# Designing a minibinder against an acyltransferase

The surface this binder covers is a patch of short strands and loops on an acyltransferase from Pseudomonadota, offering both exposed backbone and hydrophobic side chains.

Target sequence: MVIAGNGLLQIGDGTTINEGCRISAFHDVRIGAGCLFAPGVSVLDIDHRFDARDVPIKDQGYRTAPVVIGDEVWLGANAVVVRGVRIGRGAIVGANSVVTRDVPDYAIVGGVPARLLRMRPE

Starting 70-residue binder: MILVIIDVKFRRKLPDGKGTPPSSLLIEVAFPPDTSKEEIEQFIEDVYEFLLKNGADITLEELKKYVRIH

At the start, the binder's second strand pairs with the target's backbone from Gly20 to Ala25, while its first helix lies against the target's Ile11 and Ile17. All structures and binding outcomes here are computed, not measured. Each variant mutates the working design, the best binder so far, and is compared with it.

## 1. Serine 23 to phenylalanine

Is it correct to say that mutating serine 23 to phenylalanine improves predicted binding? No, performance is on par. This second-strand serine only grazes the target's Glu19, and the ring merely brushes Glu19 and Ile17, apparently too lightly to matter. The binder's Arg12 also loses its hydrogen bond to the target's Ile17 backbone. Serine stays.

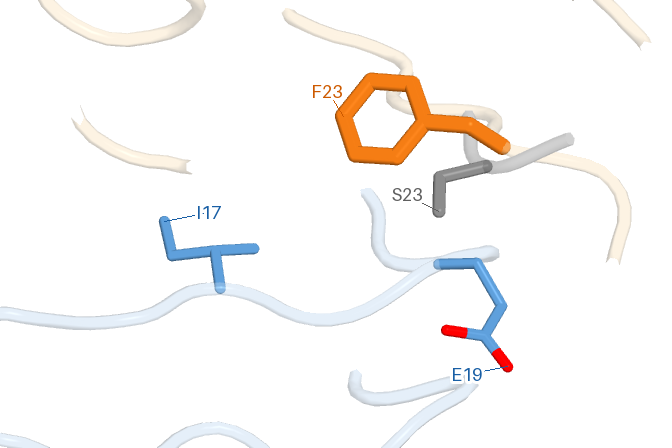
Serine 23 to phenylalanine near the target's Ile17 and Glu19, with the old side chain gray, the new one orange and target residues blue. These views use one predicted model apiece and draw its polar contacts as dashes; some don't hold up in repeat predictions, and the text doesn't count them.

## 2. Alanine 30 to threonine, lysine 53 to glutamate

Is the variant with alanine 30 to threonine and lysine 53 to glutamate a stronger predicted binder? No, it is far weaker, with no reliable pose. The binder's Ala30 pairs with the target's Ala25 backbone and rests on Phe26, while its helical Lys53 skims the target's Met1. Either a branched side chain or a reversed charge could be responsible, and neither is kept.

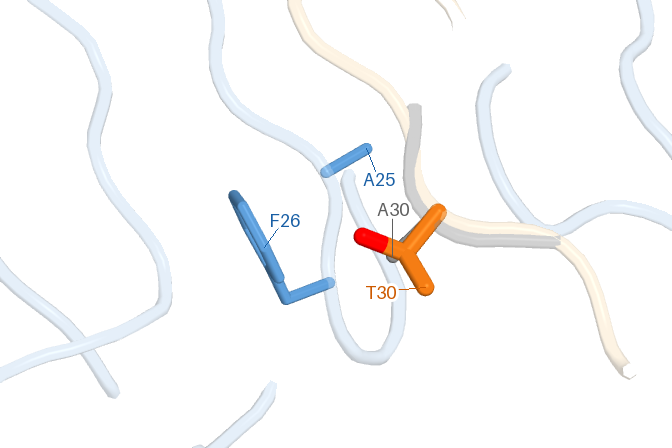
Alanine 30 to threonine by the target's Ala25 and Phe26, with the variant laid onto the earlier pose.

## 3. Glutamate 28 to aspartate, alanine 30 to valine

Could glutamate 28 to aspartate with alanine 30 to valine cost the binder some of its modelled grip? Yes, the grip loosens. Both strand positions keep their contacts, including the salt bridge from position 28 to the target's Arg22, but the binder's Met1 leaves the target's Phe26. The shorter acid or the bulkier valine may strain the fit. Both are dropped.

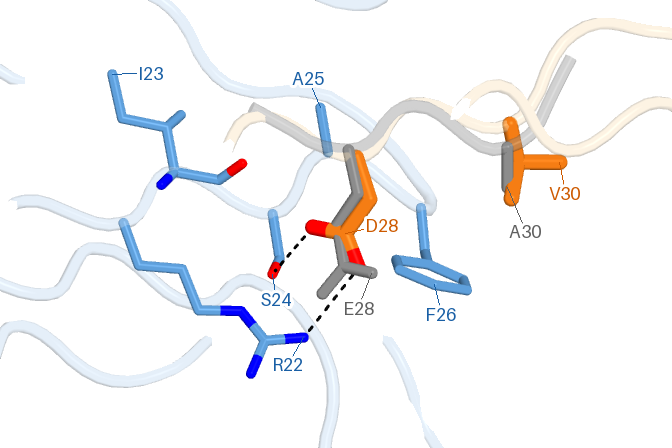
Glutamate 28 to aspartate and alanine 30 to valine, with the target's Arg22 through Phe26.

## 4. Valine 29 to tyrosine

Could valine 29 to tyrosine weaken the predicted interaction? Yes, and by a large margin. The strand's valine sits against the target's Leu8 and Leu9. Tyrosine keeps both, reaches Gly7 and Ala25, and hydrogen-bonds to the Leu8 backbone. Added contacts do not explain a loss, though the ring may be too large to fit comfortably. Valine stays.

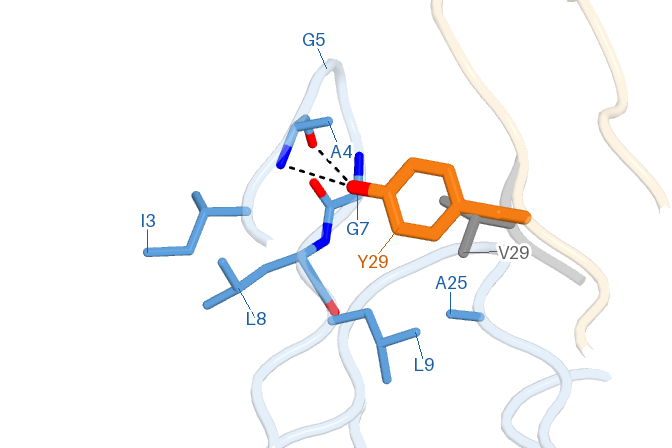
Valine 29 to tyrosine among target residues including Gly7, Leu8, Leu9 and Ala25.

## 5. Serine 24 to phenylalanine, phenylalanine 43 to valine

Does the variant with serine 24 to phenylalanine and phenylalanine 43 to valine outperform the working design? No, it is predicted to fall far short. Position 24 still pairs with the target's Gly20 backbone but loses the serine hydroxyl's extra bond to it. On the helix, Val43 settles against the target's Ile3, which phenylalanine only grazed. The binder also gains a contact with the target's Asn6 and loses contacts with Phe26 and Leu8. The two effects cannot be separated, and neither mutation is kept.

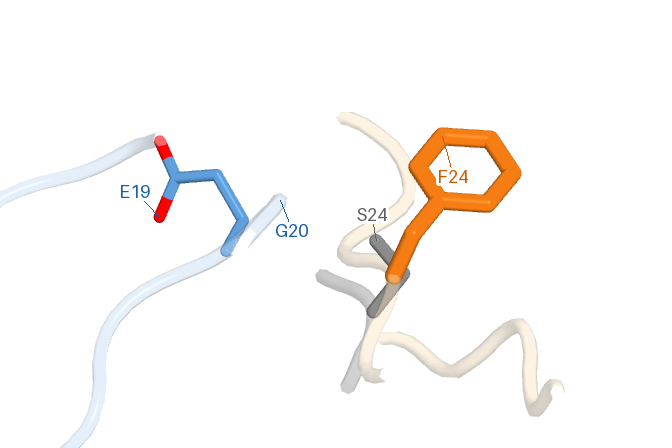
Serine 24 to phenylalanine beside the target's Glu19 and Gly20.

## 6. Aspartate 46 to tryptophan

Is the aspartate 46 to tryptophan variant a stronger predicted binder? No, it is weaker. This helical aspartate lightly touches the target's first three residues, whereas tryptophan presses on Val2 and Ile11. Bulky hydrophobic contact seems a poor match for this spot beside exposed backbone, and the mutation is dropped.

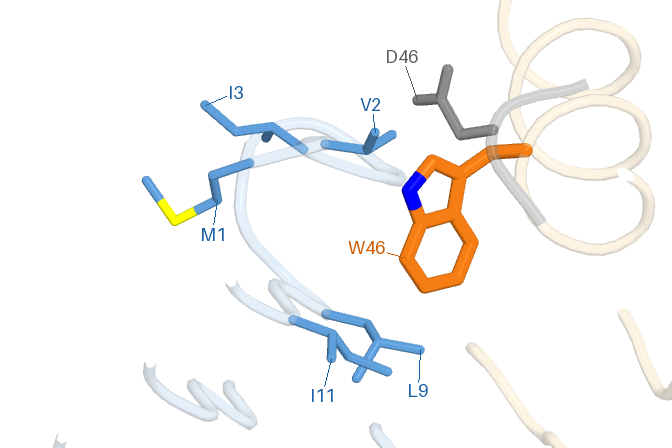
Aspartate 46 to tryptophan with the target's Met1, Val2, Ile3, Leu9 and Ile11.

## 7. Alanine 30 to proline, aspartate 46 to asparagine

Could alanine 30 to proline with aspartate 46 to asparagine cost some predicted grip? Yes, the grip loosens. Proline has no backbone NH, and the pairing with the target's Ala25 disappears, replaced by a bond to Asn6 and packing against Leu8. The binder's Met1 also leaves the target's Phe26. Meanwhile, the new Asn46 hydrogen-bonds to the target's Val2 and Ile3 backbone. Broken strand pairing is a plausible cause, and the pair is dropped.

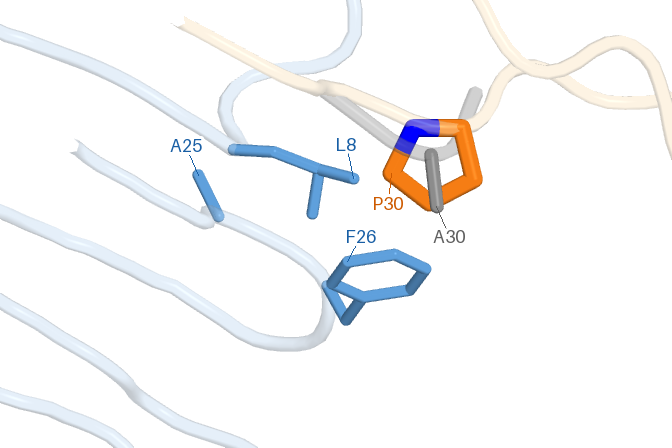
Alanine 30 to proline near the target's Leu8, Ala25 and Phe26.

## 8. Aspartate 46 to asparagine

Could aspartate 46 to asparagine alone weaken the interaction? Unlikely; it is predicted to strengthen it. Asparagine turns a glancing contact into hydrogen bonds with the target's Val2 and Ile3 backbone and packing against Ile3, although the binder's Val29 loses touch with the target's Leu9. Unlike aspartate, an amide can donate hydrogen bonds as well as accept them, which probably suits this loop. The result also points to proline as the liability in variant 7. Asn46 joins the working design.

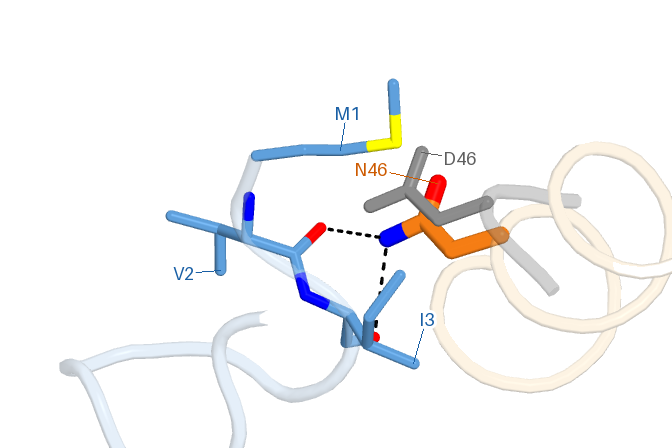
Aspartate 46 to asparagine beside the target's Met1, Val2 and Ile3.

## 9. Phenylalanine 31 to tyrosine

Is it correct to say that phenylalanine 31 to tyrosine improves predicted binding? No, performance is on par. The strand's ring keeps the target's Leu8 but loses Ala4. Elsewhere, the binder's Glu49 meets the target's Met1, and its Lys53 forms a salt bridge with the target's Asp13. These shifts may offset one another. Phenylalanine stays.

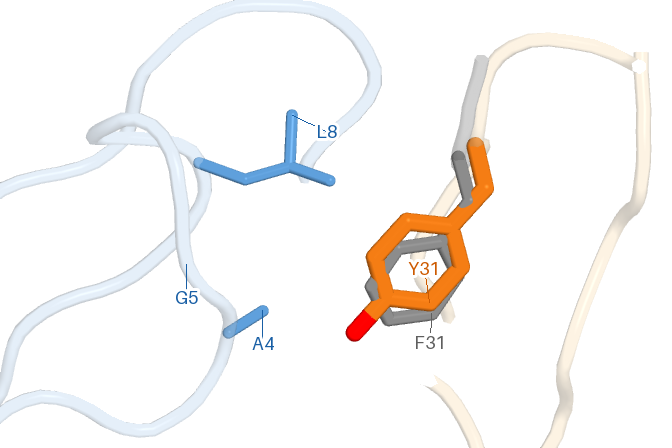
Phenylalanine 31 to tyrosine by the target's Ala4, Gly5 and Leu8.

## 10. Phenylalanine 10 to tyrosine, asparagine 54 to glutamine

Is the variant with phenylalanine 10 to tyrosine and asparagine 54 to glutamine a stronger predicted binder? Yes, it is stronger. In the working design, the helix's Asn54 hydrogen-bonds to the target's Ile17 backbone. Glutamine, one carbon longer, keeps that bond and adds packing against Ile17. Position 10, on the first strand, goes from no steady contact to brushing the same residue. Fuller coverage of Ile17 may help, though neither mutation can be credited alone. Both are carried forward.

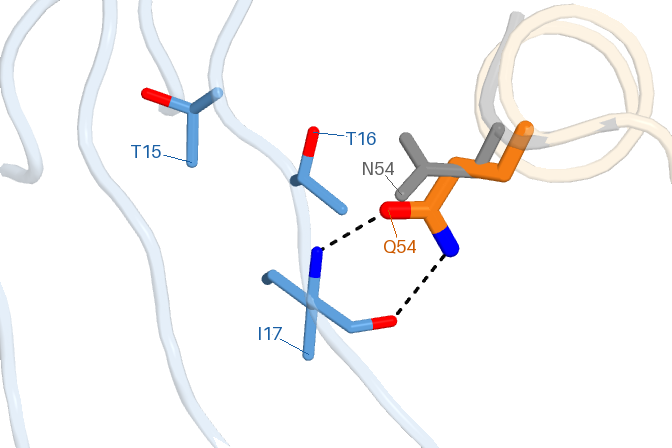
Asparagine 54 to glutamine with the target's Thr15, Thr16 and Ile17.

## 11. Leucine 26 to lysine

Could leucine 26 to lysine cost some predicted grip? No, the grip stays about as before. Lysine preserves the backbone bonds to the target's Cys21 and Ile23 and still lies along Arg22. It does bring like charges together, and the binder's Glu28 loses its salt bridge to that arginine, so backbone pairing seems to matter more here than charge. Leucine stays.

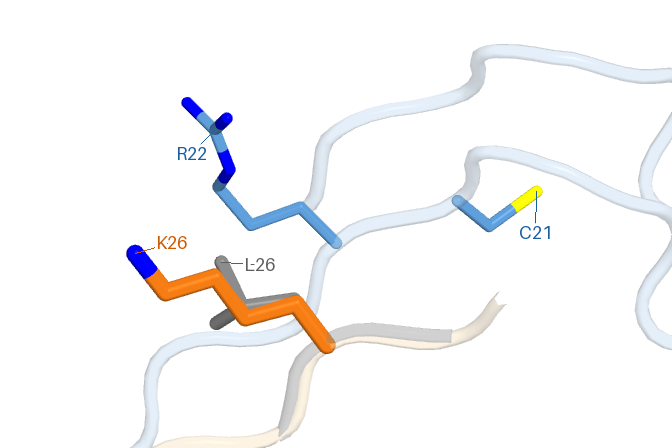
Leucine 26 to lysine beside the target's Cys21 and Arg22.

## 12. Phenylalanine 43 to isoleucine

Could phenylalanine 43 to isoleucine weaken the predicted interaction? Yes, severely. The helix's ring now rests on the target's Ile3 and Ala4, but isoleucine reaches only Ala4. The binder's Glu28 also leaves the target's Phe26, and new contacts elsewhere with the target's Ile3, Asp13 and Ile17 do not compensate. Together with variant 5, this suggests that smaller branched side chains replace the ring poorly. Phenylalanine stays.

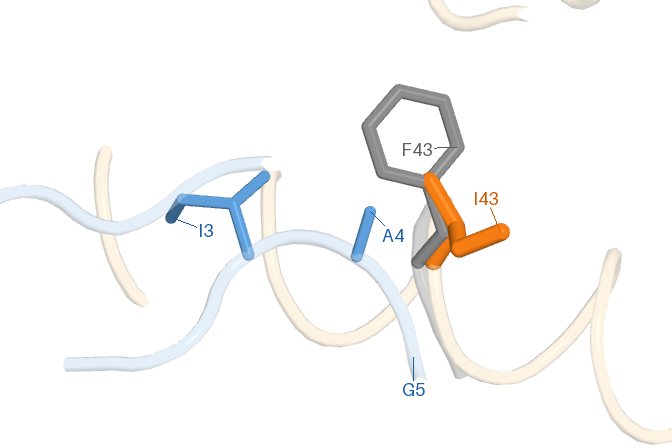
Phenylalanine 43 to isoleucine by the target's Ile3, Ala4 and Gly5.

## 13. Glutamate 39 to tyrosine

Does the glutamate 39 to tyrosine variant outperform the working design? No, it is predicted to underperform. The helical glutamate skims the target's Gly5 and Asn6, while tyrosine lies against Gly5 and hydrogen-bonds to the Asn6 backbone. The contacts leave the loss unexplained. Glutamate stays.

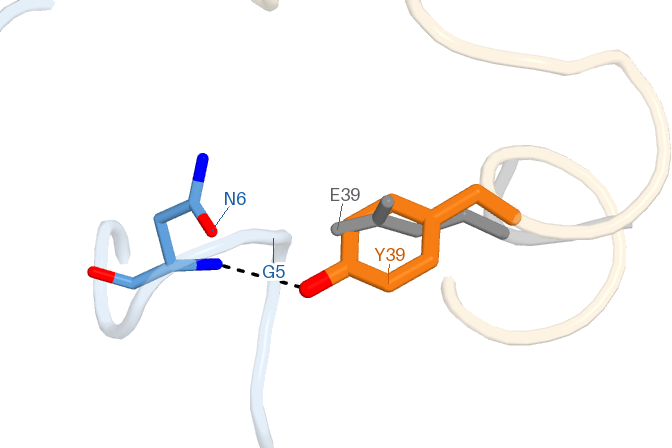
Glutamate 39 to tyrosine near the target's Gly5 and Asn6.

## 14. Proline 21 to valine

Is the proline 21 to valine variant a stronger predicted binder? Yes, it is stronger. Neither residue makes steady contact with the target, and the binder's Gln54 even loses its packing against the target's Ile17, so contacts do not explain the gain. Valine favors strands and restores a backbone NH, which may steady the binder's second strand. Val21 joins the working design.

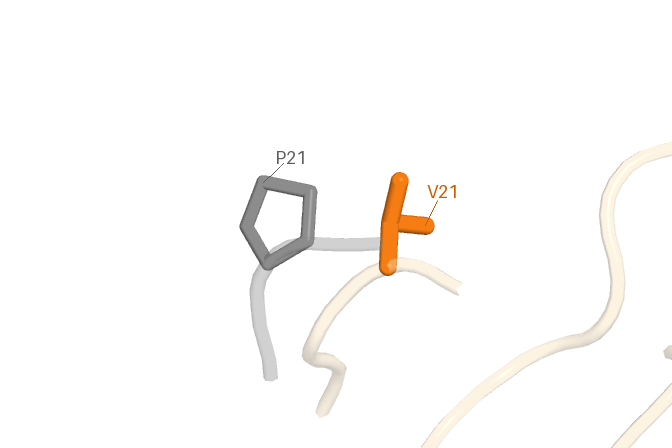
Proline 21 to valine, with the old binder laid onto the new pose and no target residue close enough to draw.

## 15. Phenylalanine 50 to leucine

Could phenylalanine 50 to leucine cost some predicted grip? No, it stays much the same. The helix's ring spans the target's Ile11 and Ile17, whereas leucine holds only Ile11. A new salt bridge from the binder's Lys53 to the target's Asp13 may make up the difference. Phenylalanine stays.

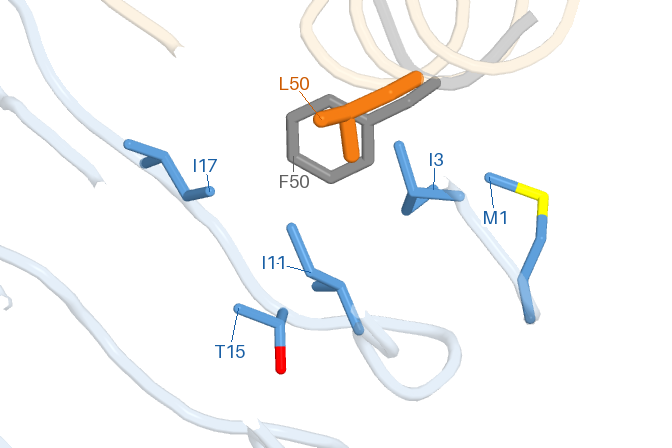
Phenylalanine 50 to leucine among target residues including Ile3, Ile11 and Ile17.

## 16. Isoleucine 27 to glutamate

Could isoleucine 27 to glutamate weaken the predicted interaction? Yes, drastically, leaving no dependable pose. Isoleucine only lightly touches the target's Leu9 and Ile23, but it sits in the middle of the pairing strand. A charge in these hydrophobic surroundings may disrupt the interface or the binder's own fold. Isoleucine stays.

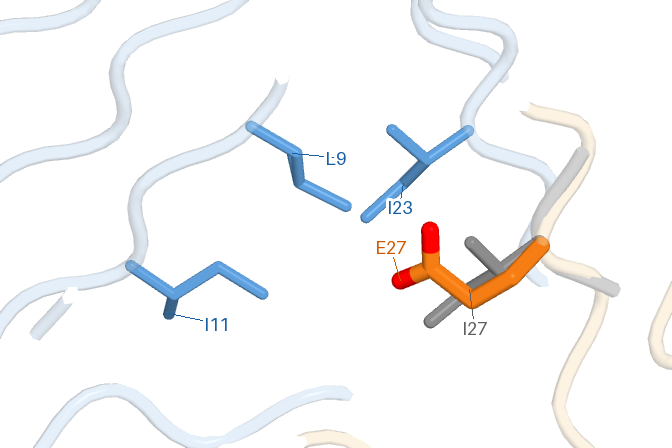
Isoleucine 27 to glutamate near the target's Leu9, Ile11 and Ile23, with the variant laid onto the earlier pose.

## 17. Leucine 25 to tyrosine

Is it correct to say that leucine 25 to tyrosine improves predicted binding? No, it underperforms by a wide margin. The strand's leucine nestles against the target's Cys21. Tyrosine gives that up to pack against Ile17 and bond to its backbone, while other binder residues gain contacts with the target's Glu19 and Met1. The ring probably cannot fit where leucine does. Leucine stays.

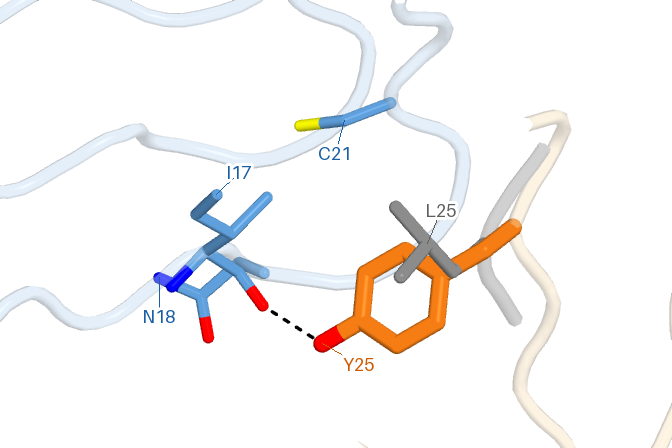
Leucine 25 to tyrosine with the target's Ile17, Asn18 and Cys21.

## 18. Alanine 30 to glycine

Is the alanine 30 to glycine variant a stronger predicted binder? No, it binds about as well in the model. Glycine loses the contact with the target's Phe26 but keeps the backbone pairing with Ala25, and the binder's Arg12 gains a salt bridge to the target's Glu19. The backbone seems to be this position's main contribution. Alanine stays.

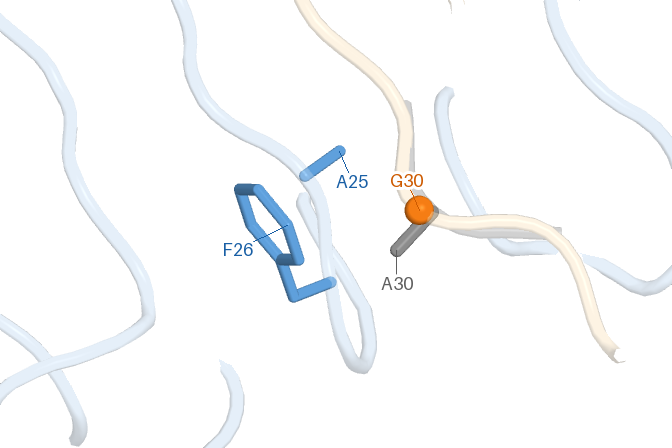
Alanine 30 to glycine beside the target's Ala25 and Phe26.

## The resulting design

Variant 14 is the best overall, combining phenylalanine 10 to tyrosine, proline 21 to valine, aspartate 46 to asparagine and asparagine 54 to glutamine. It is predicted to bind far better than the starting design, with a confidently modelled interface.

Final sequence: MILVIIDVKYRRKLPDGKGTVPSSLLIEVAFPPDTSKEEIEQFIENVYEFLLKQGADITLEELKKYVRIH

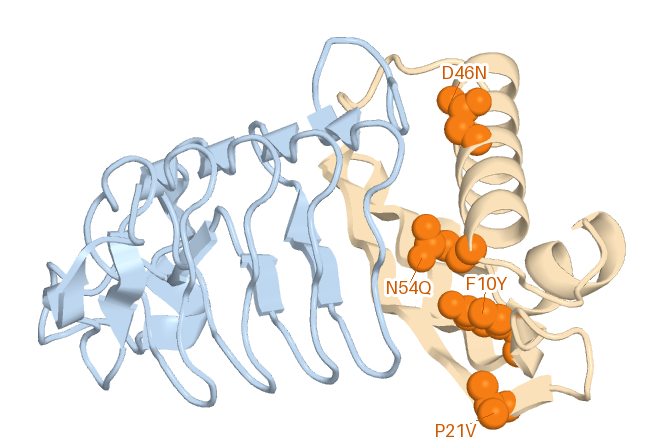
The whole final complex, with the target pale blue, the binder pale orange and side chains that differ from the start as orange spheres.

## What this target wants

The predictions favor an unbroken strand, with binder positions 24, 26, 28 and 30 pairing with the target's backbone from Gly20 to Ala25. Ser24 adds a hydroxyl bond, and Glu28 meets the target's Arg22, though that salt bridge appears dispensable. Position 26 accepts leucine or lysine, and position 30 alanine or glycine. Between them, the models favor aliphatic side chains at 25, 27 and 29. The binder's Met1 and Leu3 cover the target's Phe26, and an aromatic ring at 31 covers the target's Leu8.

On the helix, the predictions favor phenylalanine at 43 over the target's Ile3 and Ala4, asparagine at 46 for the neighboring backbone, and phenylalanine or leucine at 50 against the target's Ile11. Gln54 is favored together with Tyr10, as is valine at 21, away from the interface.

The predictions disfavor proline at 30, glutamate at 27, isoleucine at 43 and large rings at 25, 29, 39 and 46, even where those rings add contacts.